The target is a type II toxin-antitoxin system RelE/ParE family toxin from Archaea.

Target sequence: MAWKVRYHKKAIKFLEKLDEGKRSILLSKIQELVNSLESGVLPIQRMDIKRLKGVWDGFLRLRVGEVRIIFKINVEDETIFIYSIHFREKVY

Starting nanobody (VHH), numbered sequentially along the chain: AVQLQASGGGFVQPGGSLRLSCAASGFTFSDYDMGWFRQAPGKEREFVSAINGFFGSTYYADSVKGRFTISRDNSKNTVYLQMNSLRAEDTATYYCAADKPGGIEGGDPKYWGQGTQVTVSS

Co-folded model of the target and the binder:
């Protein structure tokens, strides 16, 4: 069965504001996550995925350069739900 | 420019209550998690509480669970900390902080307020 990706409206709005090149890179990374899950592997180290704690307990974060993607996996439904996509703001 | 303005500190006797407020501006409030940290003289700044901007989920340090309640009002761009059953060890400067998802629990939130003093003494 193929895994589905669903996006929260806030994540869609972020993607719509990106230039085409950056959007394509992010969508390609999300597809890479889908492919790995379809083969039965959650690629934590290979794709820089971290389990979140605290107020985001039960969620995962995928890092793509300066972009963080906050998502949750439902194995029973074979669905990735993407809640937030944002740039990491630098702290200097 | 991002600004976080904390207020509501003061002097209170042990067992008393205070409510802190933090007014935020310069960002879309509902996109940010908000938190409270505190620092007593001679000690490192420590996490107190946080609230998720997306779901309103809350998280508390063990030392304040059951006594402190964090809340937010997105219509007023304000986060609150209701502090009950105050103890001498709660004496500190309290700072509100903000970051996008995942940033508060990392211990290094992006934005900080100036702080408000809470003193619990007989």

The structures here are computed, so every effect on binding is a prediction rather than a measurement.

Round 1 tries D31T+F54I+F55T, which is a poorer predicted binder than the starting design. In CDR1, Thr31 still touches target Lys10 but cannot keep the aspartate's salt bridge. In CDR2, Phe54 lies against target His8, Lys10, Trp56 and Tyr83, whereas isoleucine keeps only His8 and Trp56. Phe55 covers target Trp56, Phe59 and Tyr83, and threonine keeps only Tyr83. New hydrogen bonds from binder Ser30 and Lys100 apparently do not make up for the lost packing and charge pairing. The starting design remains the incumbent, the best so far.

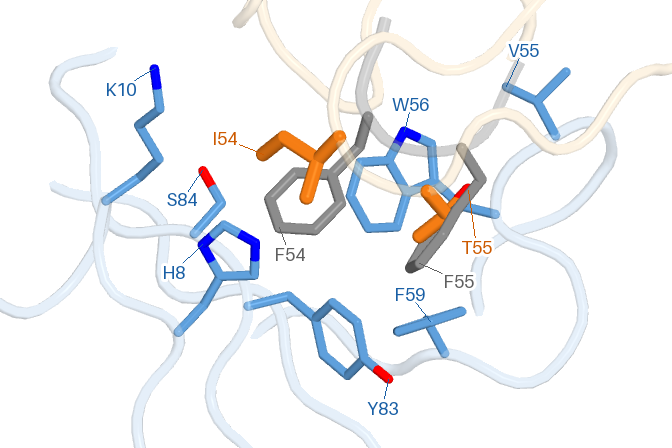
F54I+F55T near target His8, Lys10, Trp56, Phe59 and Tyr83, with old side chains gray, new ones orange and target residues blue. These views use one predicted model apiece and draw its polar contacts as dashes; a bond that most other predictions lack is treated as absent in the text.

Round 2, D31T+F55D+K110E, gives a far poorer predicted binder than the incumbent. The variant has no reliable placement on the target, so its contacts are unknown. Putting a carboxylate where Phe55 sits among target aromatics is plausibly costly, but the Asp31 salt bridge also goes, and position 110 turns negative beside target Glu89.

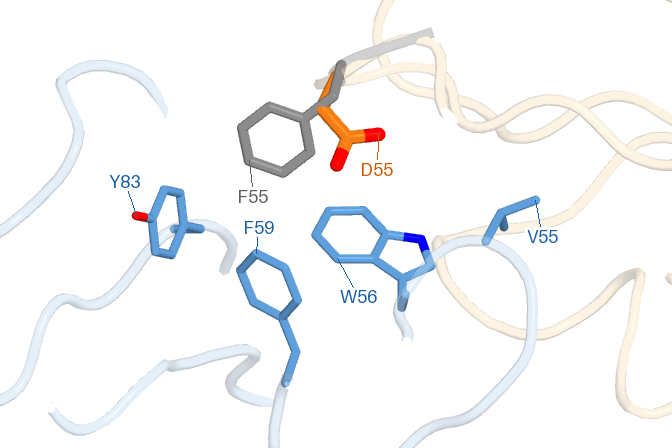
F55D laid onto the earlier design's pose, beside target Val55, Trp56, Phe59 and Tyr83.

In round 3, S30A+G102P+E105D is a poorer predicted binder. Ala30 loses the backbone hydrogen bond that serine makes to target Lys10. In CDR3, Glu105 rests on target Gly54 and hydrogen bonds to the Val55 backbone, while the shorter aspartate only grazes that loop. Pro102 gains packing on target Leu52, and the binder's Pro101 backbone bonds to target His86, but these gains seem insufficient.

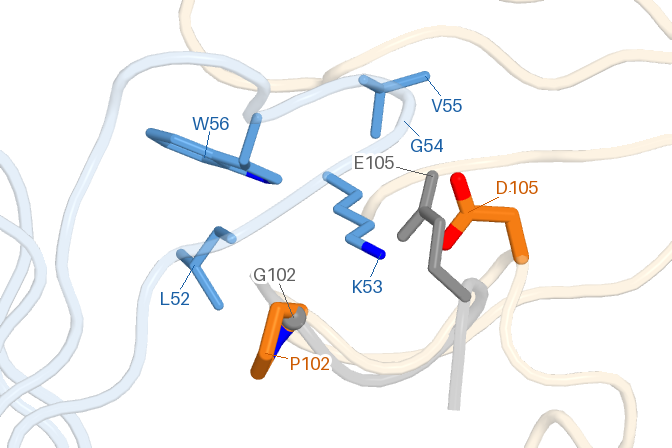
G102P+E105D beside the target stretch from Leu52 to Trp56.

Round 4 makes the single replacement K100Y, and the result is a poorer predicted binder. Lys100 in CDR3 lies against target His86 and forms a salt bridge with Glu89. Tyrosine preserves the His86 contact but has no charge, so the missing ion pair is the likely cost.

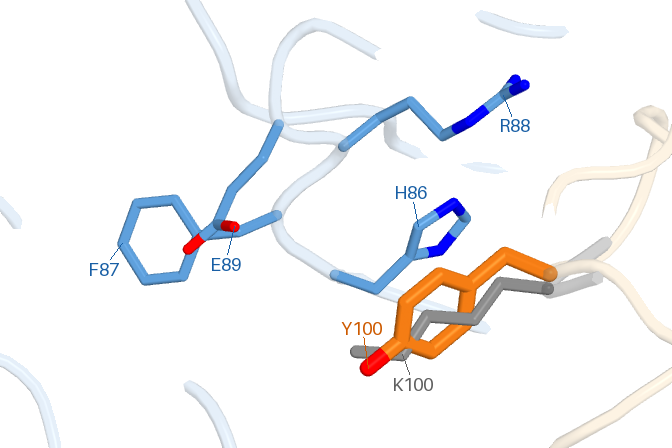
K100Y with target His86, Phe87, Arg88 and Glu89.

Round 5 tests P101Y, a far poorer predicted binder. Pro101 in CDR3 nestles against target Trp56, Ile70 and His86, and with tyrosine no dependable complex emerges. The large ring may not fit, or the loop may need proline's backbone restraint in this design.

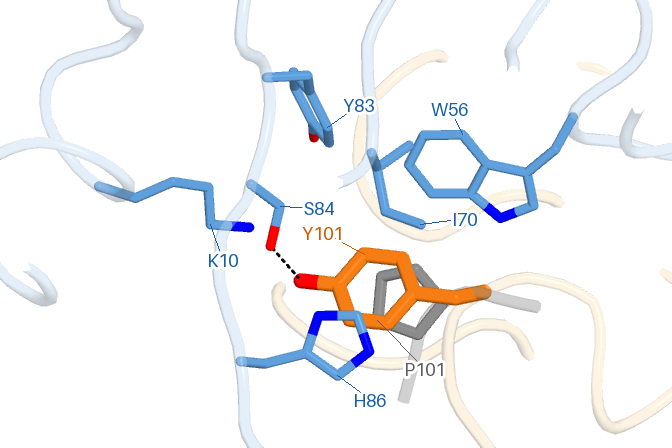
P101Y among target Trp56, Ile70, Tyr83, Ser84 and His86.

With D31T+F54L+D108E, round 6 yields a far poorer predicted binder. Its position on the target is too uncertain to read contacts from. Asp108 only brushes target Val91 in the incumbent, so suspicion falls more on losing the charge facing target Lys10 and the flat ring against His8, Trp56 and Tyr83. The combination cannot separate these effects.

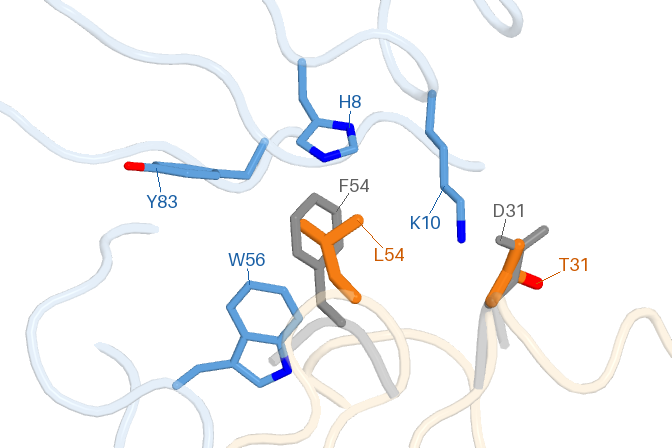
D31T+F54L with target His8, Lys10, Trp56 and Tyr83.

Round 7 combines Y59S+E105Y+K110R and produces a comparable predicted binder. Ser59 in CDR2 gives up tyrosine's packing on target Gly54. Tyr105 loses the hydrogen bond to the target Val55 backbone but spreads over Lys53, Gly54 and Val55. Arg110 keeps lysine's contacts with target Glu89 and the Lys90 backbone and adds Val91, while binder Tyr32 gains packing on Glu89. Gains and losses may roughly cancel, and the incumbent stays.

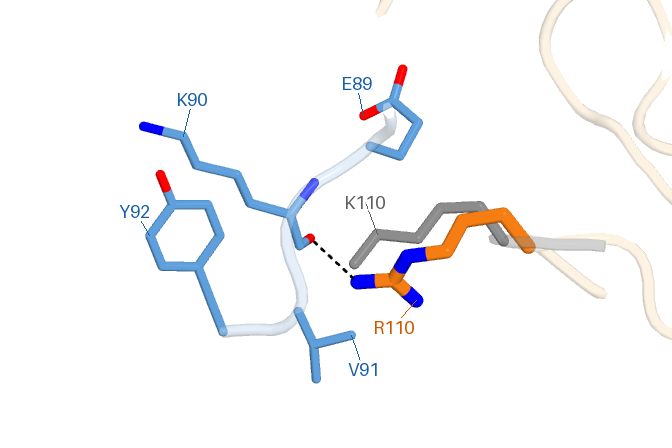
K110R beside target Glu89, Lys90, Val91 and Tyr92.

Round 8, D33Y+G102A+G103N, is a far poorer predicted binder. In the incumbent, Asp33 in CDR1 hydrogen bonds to target Trp56, and both CDR3 glycines lightly touch target Arg68. The variant finds no convincing pose. Tyrosine could crowd Trp56, and replacing the glycines could restrict the shapes open to the loop.

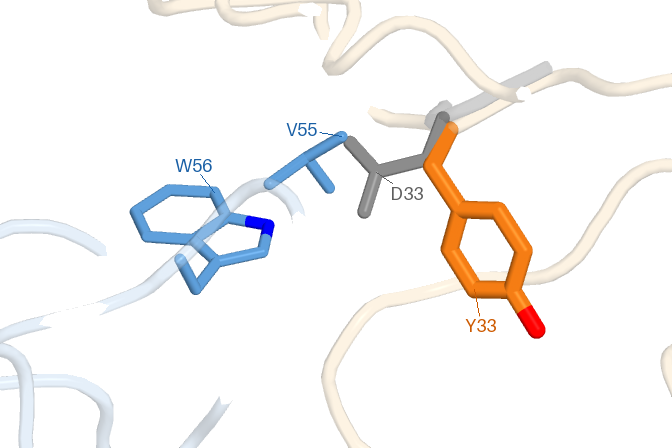
D33Y laid onto the earlier design's pose, next to target Val55 and Trp56.

Y32W+N52H+F54D, in round 9, makes a far poorer predicted binder. Tyr32 normally hydrogen bonds to target Glu89, Asn52 bonds to the target Val55 backbone while touching Val55 and Trp56, and Phe54 covers the aromatic patch. No trustworthy pose shows what replaces these contacts. A charge in place of the phenyl ring looks unfavorable, though any of the replacements could contribute.

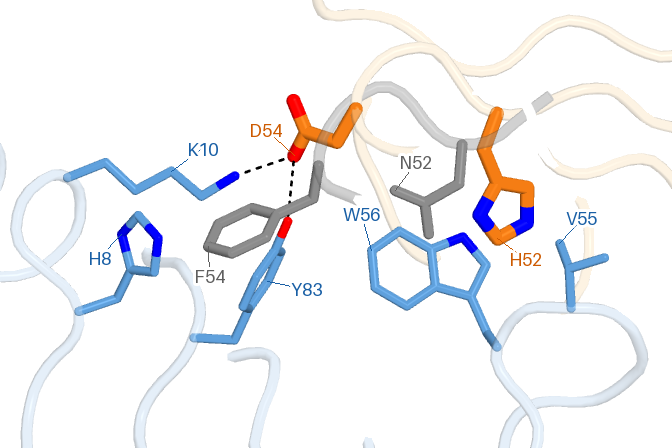
N52H+F54D with target His8, Lys10, Val55, Trp56 and Tyr83.

Round 10 brings A50I+E105V+K110F, a poorer predicted binder. Ile50 in CDR2 makes fuller contact with target Val55 than alanine does, and the Pro101 backbone gains a bond to target His86. However, Val105 loses glutamate's hold on target Gly54 and Val55, and Phe110 makes no consistent contact where lysine engages target Glu89 and Lys90. Neither nonpolar side chain can hydrogen bond to exposed backbone, which may explain the decline.

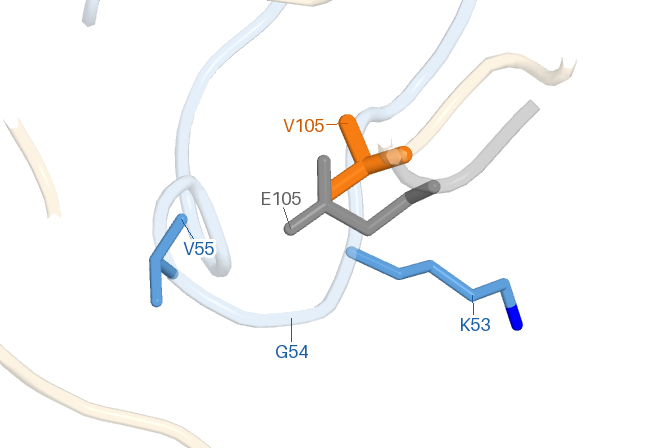
E105V beside target Lys53, Gly54 and Val55.

In round 11, N52T alone gives a far poorer predicted binder. Asn52 in CDR2 both bonds to the target Val55 backbone and fits against Val55 and Trp56, and the threonine variant cannot be placed reliably. Threonine is polar too, but shorter and branched near the backbone, so the amide's reach and geometry probably matter.

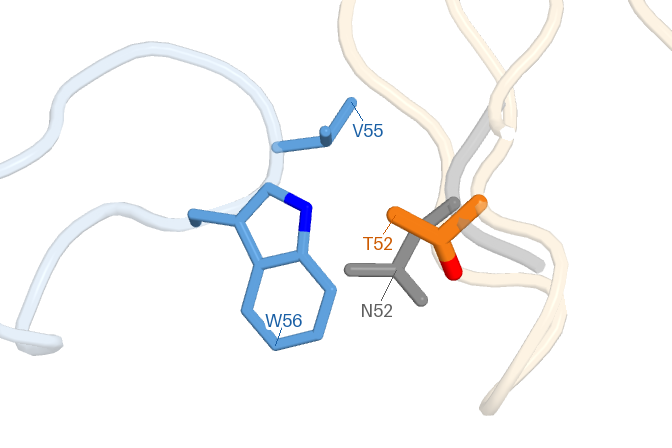
N52T with target Val55 and Trp56.

Round 12 tries S57R, which is a better predicted binder. Ser57 in CDR2 hardly reaches target Val55. Arginine lies along that valine and hydrogen bonds to the backbone of target Asp57. The modeled bond is to backbone rather than to the carboxylate, so length and hydrogen bond donation are a likelier explanation than charge pairing. S57R is carried forward in the new incumbent.

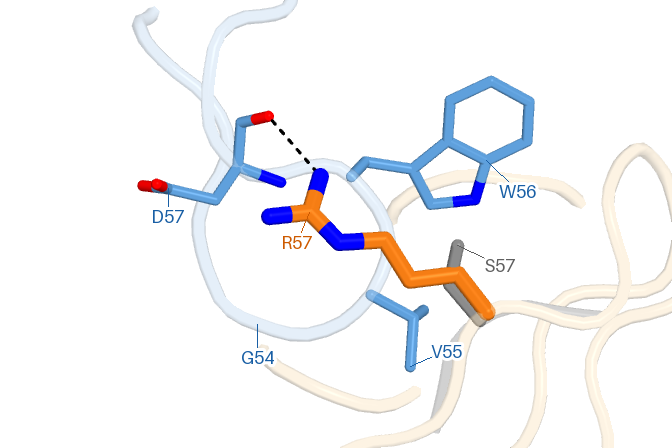
S57R beside target Gly54, Val55, Trp56 and Asp57.

Round 13 adds P101S and gets a far poorer predicted binder. Proline's packing against target Trp56, Ile70 and His86 gives way to an unresolved pose. Since both small serine and large tyrosine fare badly, bulk alone is an unlikely cause. With its present neighbors, the loop seems to depend on proline's shape or rigidity.

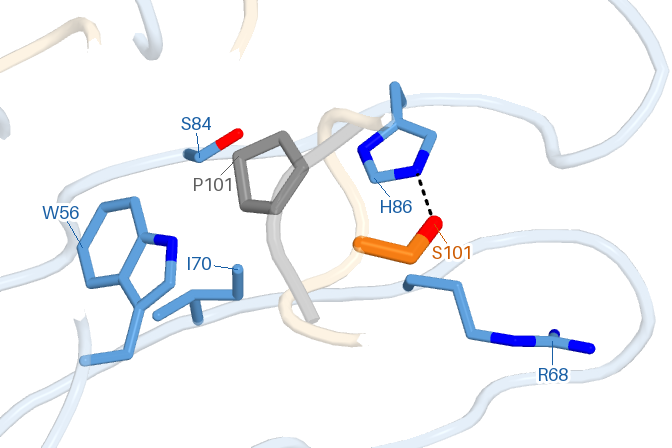
P101S among target Trp56, Arg68, Ile70, Ser84 and His86.

In round 14, K100G+P109A+K110E proves a better predicted binder. In the incumbent's model, Lys100 rests on target His86, and Lys110 now only skims Glu89 and Lys90. Gly100 gives up most of that His86 contact, and Ala109 just reaches target Arg88, where proline makes no steady contact. Glu110 hydrogen bonds to target His86 and both packs and forms a salt bridge with Arg88.

Elsewhere, binder Asp108 gains a salt bridge and a backbone hydrogen bond to target Arg88, and Tyr32 settles against target His86, although Asp33 loses packing on target Trp56. A more acidic CDR3 appears to suit that arginine, but no replacement can be credited alone. All three join S57R in the incumbent.

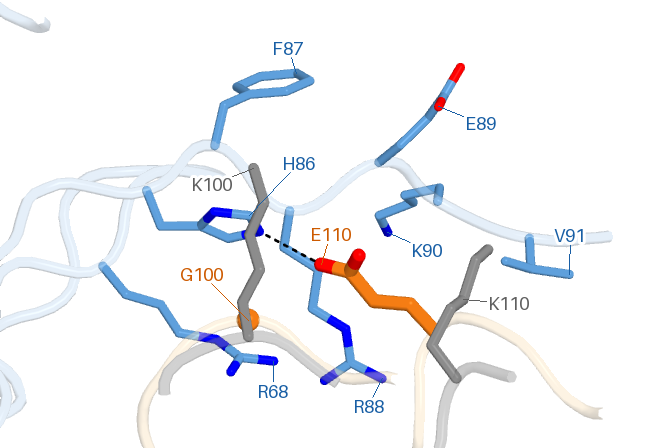
K100G+K110E with target Arg68, His86, Arg88, Glu89 and Lys90.

Round 15, P101E, gives a poorer predicted binder. Glutamate leaves proline's contacts with target Trp56, Ile70 and His86 and forms salt bridges with Arg68 and Arg88. Meanwhile, binder Asp99 loses its own bridge to Arg88, and Glu105 lets go of target Gly54 and Val55. The new ion pairs may come at the expense of more useful contacts.

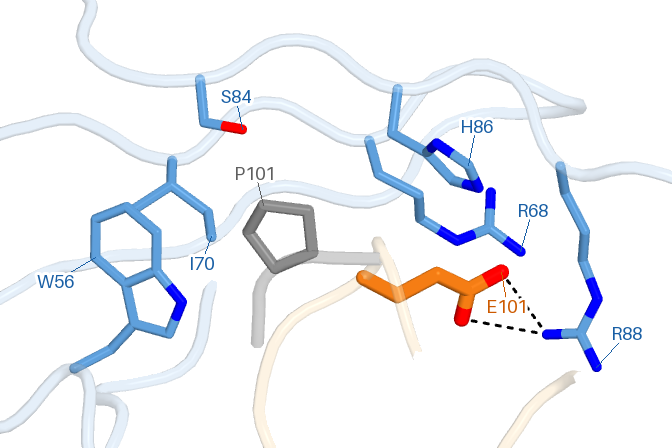
P101E among target Trp56, Arg68, Ile70, His86 and Arg88.

Round 16 returns to P101S, and here it is a better predicted binder. Serine sits against target Arg68 instead of Trp56, Ile70 and His86. Binder Glu110 gains packing on target His86, while Phe54 loses its contact with target Lys10. These contacts do not clearly explain the gain, but the comparison with round 13 is instructive: the backgrounds differ only by K100G+P109A+K110E, yet the outcome reverses. Perhaps a loop anchored on target Arg88 no longer needs proline. Ser101 is carried forward.

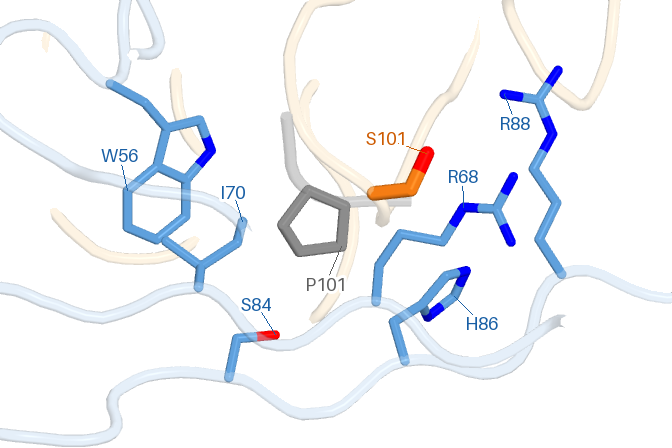
P101S with target Trp56, Arg68, Ile70, His86 and Arg88.

Round 17 tests I51Y+R57N+D99W, a far poorer predicted binder. No credible pose remains to inspect. The replacements remove the arginine that reaches target Val55 and Asp57 and the aspartate that pairs with target Arg88, and they add bulk at binder position 51, which scarcely meets the target. Lost contacts or distorted loops could both be responsible.

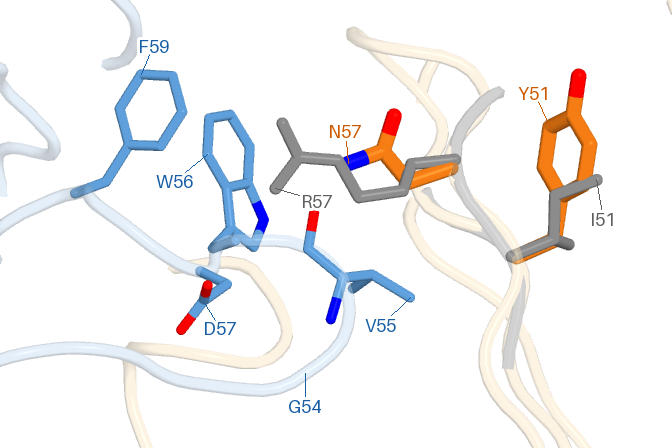
I51Y+R57N laid onto the earlier design's pose, near target Val55, Trp56, Asp57 and Phe59.

With D31G, round 18 yields a poorer predicted binder. The salt bridge to target Lys10 dwindles to a faint touch, and binder Phe55 comes off target Tyr83. Added packing of Asp33 on target Trp56 and Phe54 on target Ser84 apparently does not compensate. This single replacement supports a role for Asp31 that the D31T combinations could only suggest.

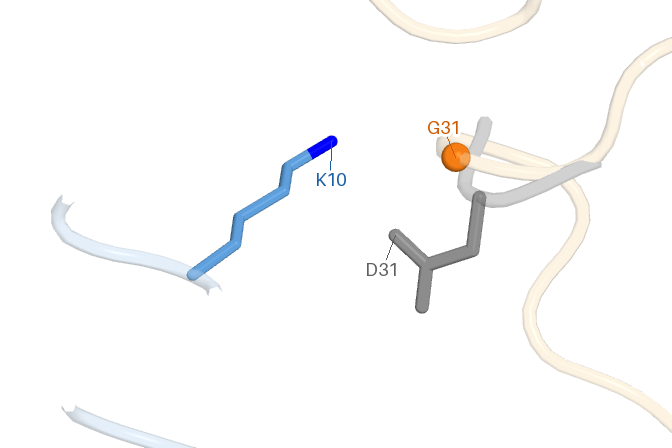
D31G beside target Lys10.

Round 19 makes G100Y, and the variant is a far poorer predicted binder. Glycine only grazes target Ser84 and His86. Tyrosine packs against His86, but binder Tyr32 loses its place there and Glu105 loses its bond to the target Val55 backbone, even as the Gly102 backbone gains one to target Arg61. The ring probably displaces its neighbors, so Gly100 stays.

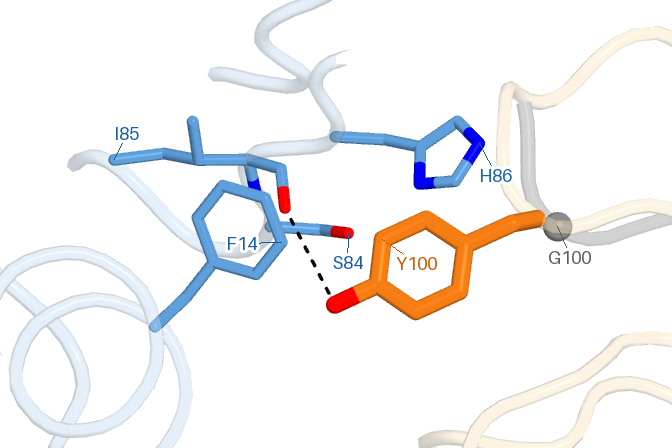
G100Y with target Phe14, Ser84, Ile85 and His86.

The best design overall is the incumbent from round 16, S57R+K100G+P101S+P109A+K110E, a far better predicted binder than the start, with a confidently modeled interface.

Final sequence: AVQLQASGGGFVQPGGSLRLSCAASGFTFSDYDMGWFRQAPGKEREFVSAINGFFGRTYYADSVKGRFTISRDNSKNTVYLQMNSLRAEDTATYYCAADGSGGIEGGDAEYWGQGTQVTVSS

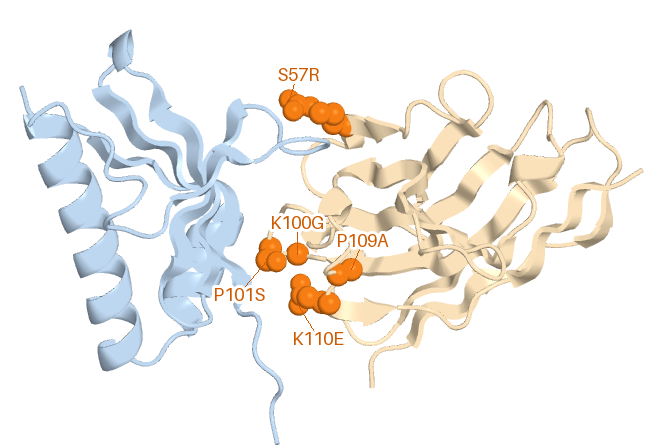
The whole final complex, with the target pale blue, the binder pale orange and side chains that differ from the start as orange spheres.

Against this target, the predictions favor aromatic rings at binder positions 54 and 55, covering target His8, Trp56, Phe59 and Tyr83, although these positions change only in combinations. Along the target loop from Gly54 to Asp57, they favor side chains that can reach and hydrogen bond to backbone: binder Asn52, Arg57 and, less certainly, Glu105. In CDR1, they favor an acid at 31 for target Lys10, with Tyr32 against target His86 and Asp33 bonded to target Trp56.

In CDR3, the favored arrangement is acidic, with Asp99 and Asp108 pairing with target Arg88, and Glu110 bonding to target His86 while lying against Arg88. Small residues suit positions 100 and 101, but serine at 101 helps only with K100G+P109A+K110E in place. The predictions argue against tyrosine at 100 or 101, threonine at 52, smaller or charged substitutes for the CDR2 phenylalanines, and new contacts that displace those already holding the interface together.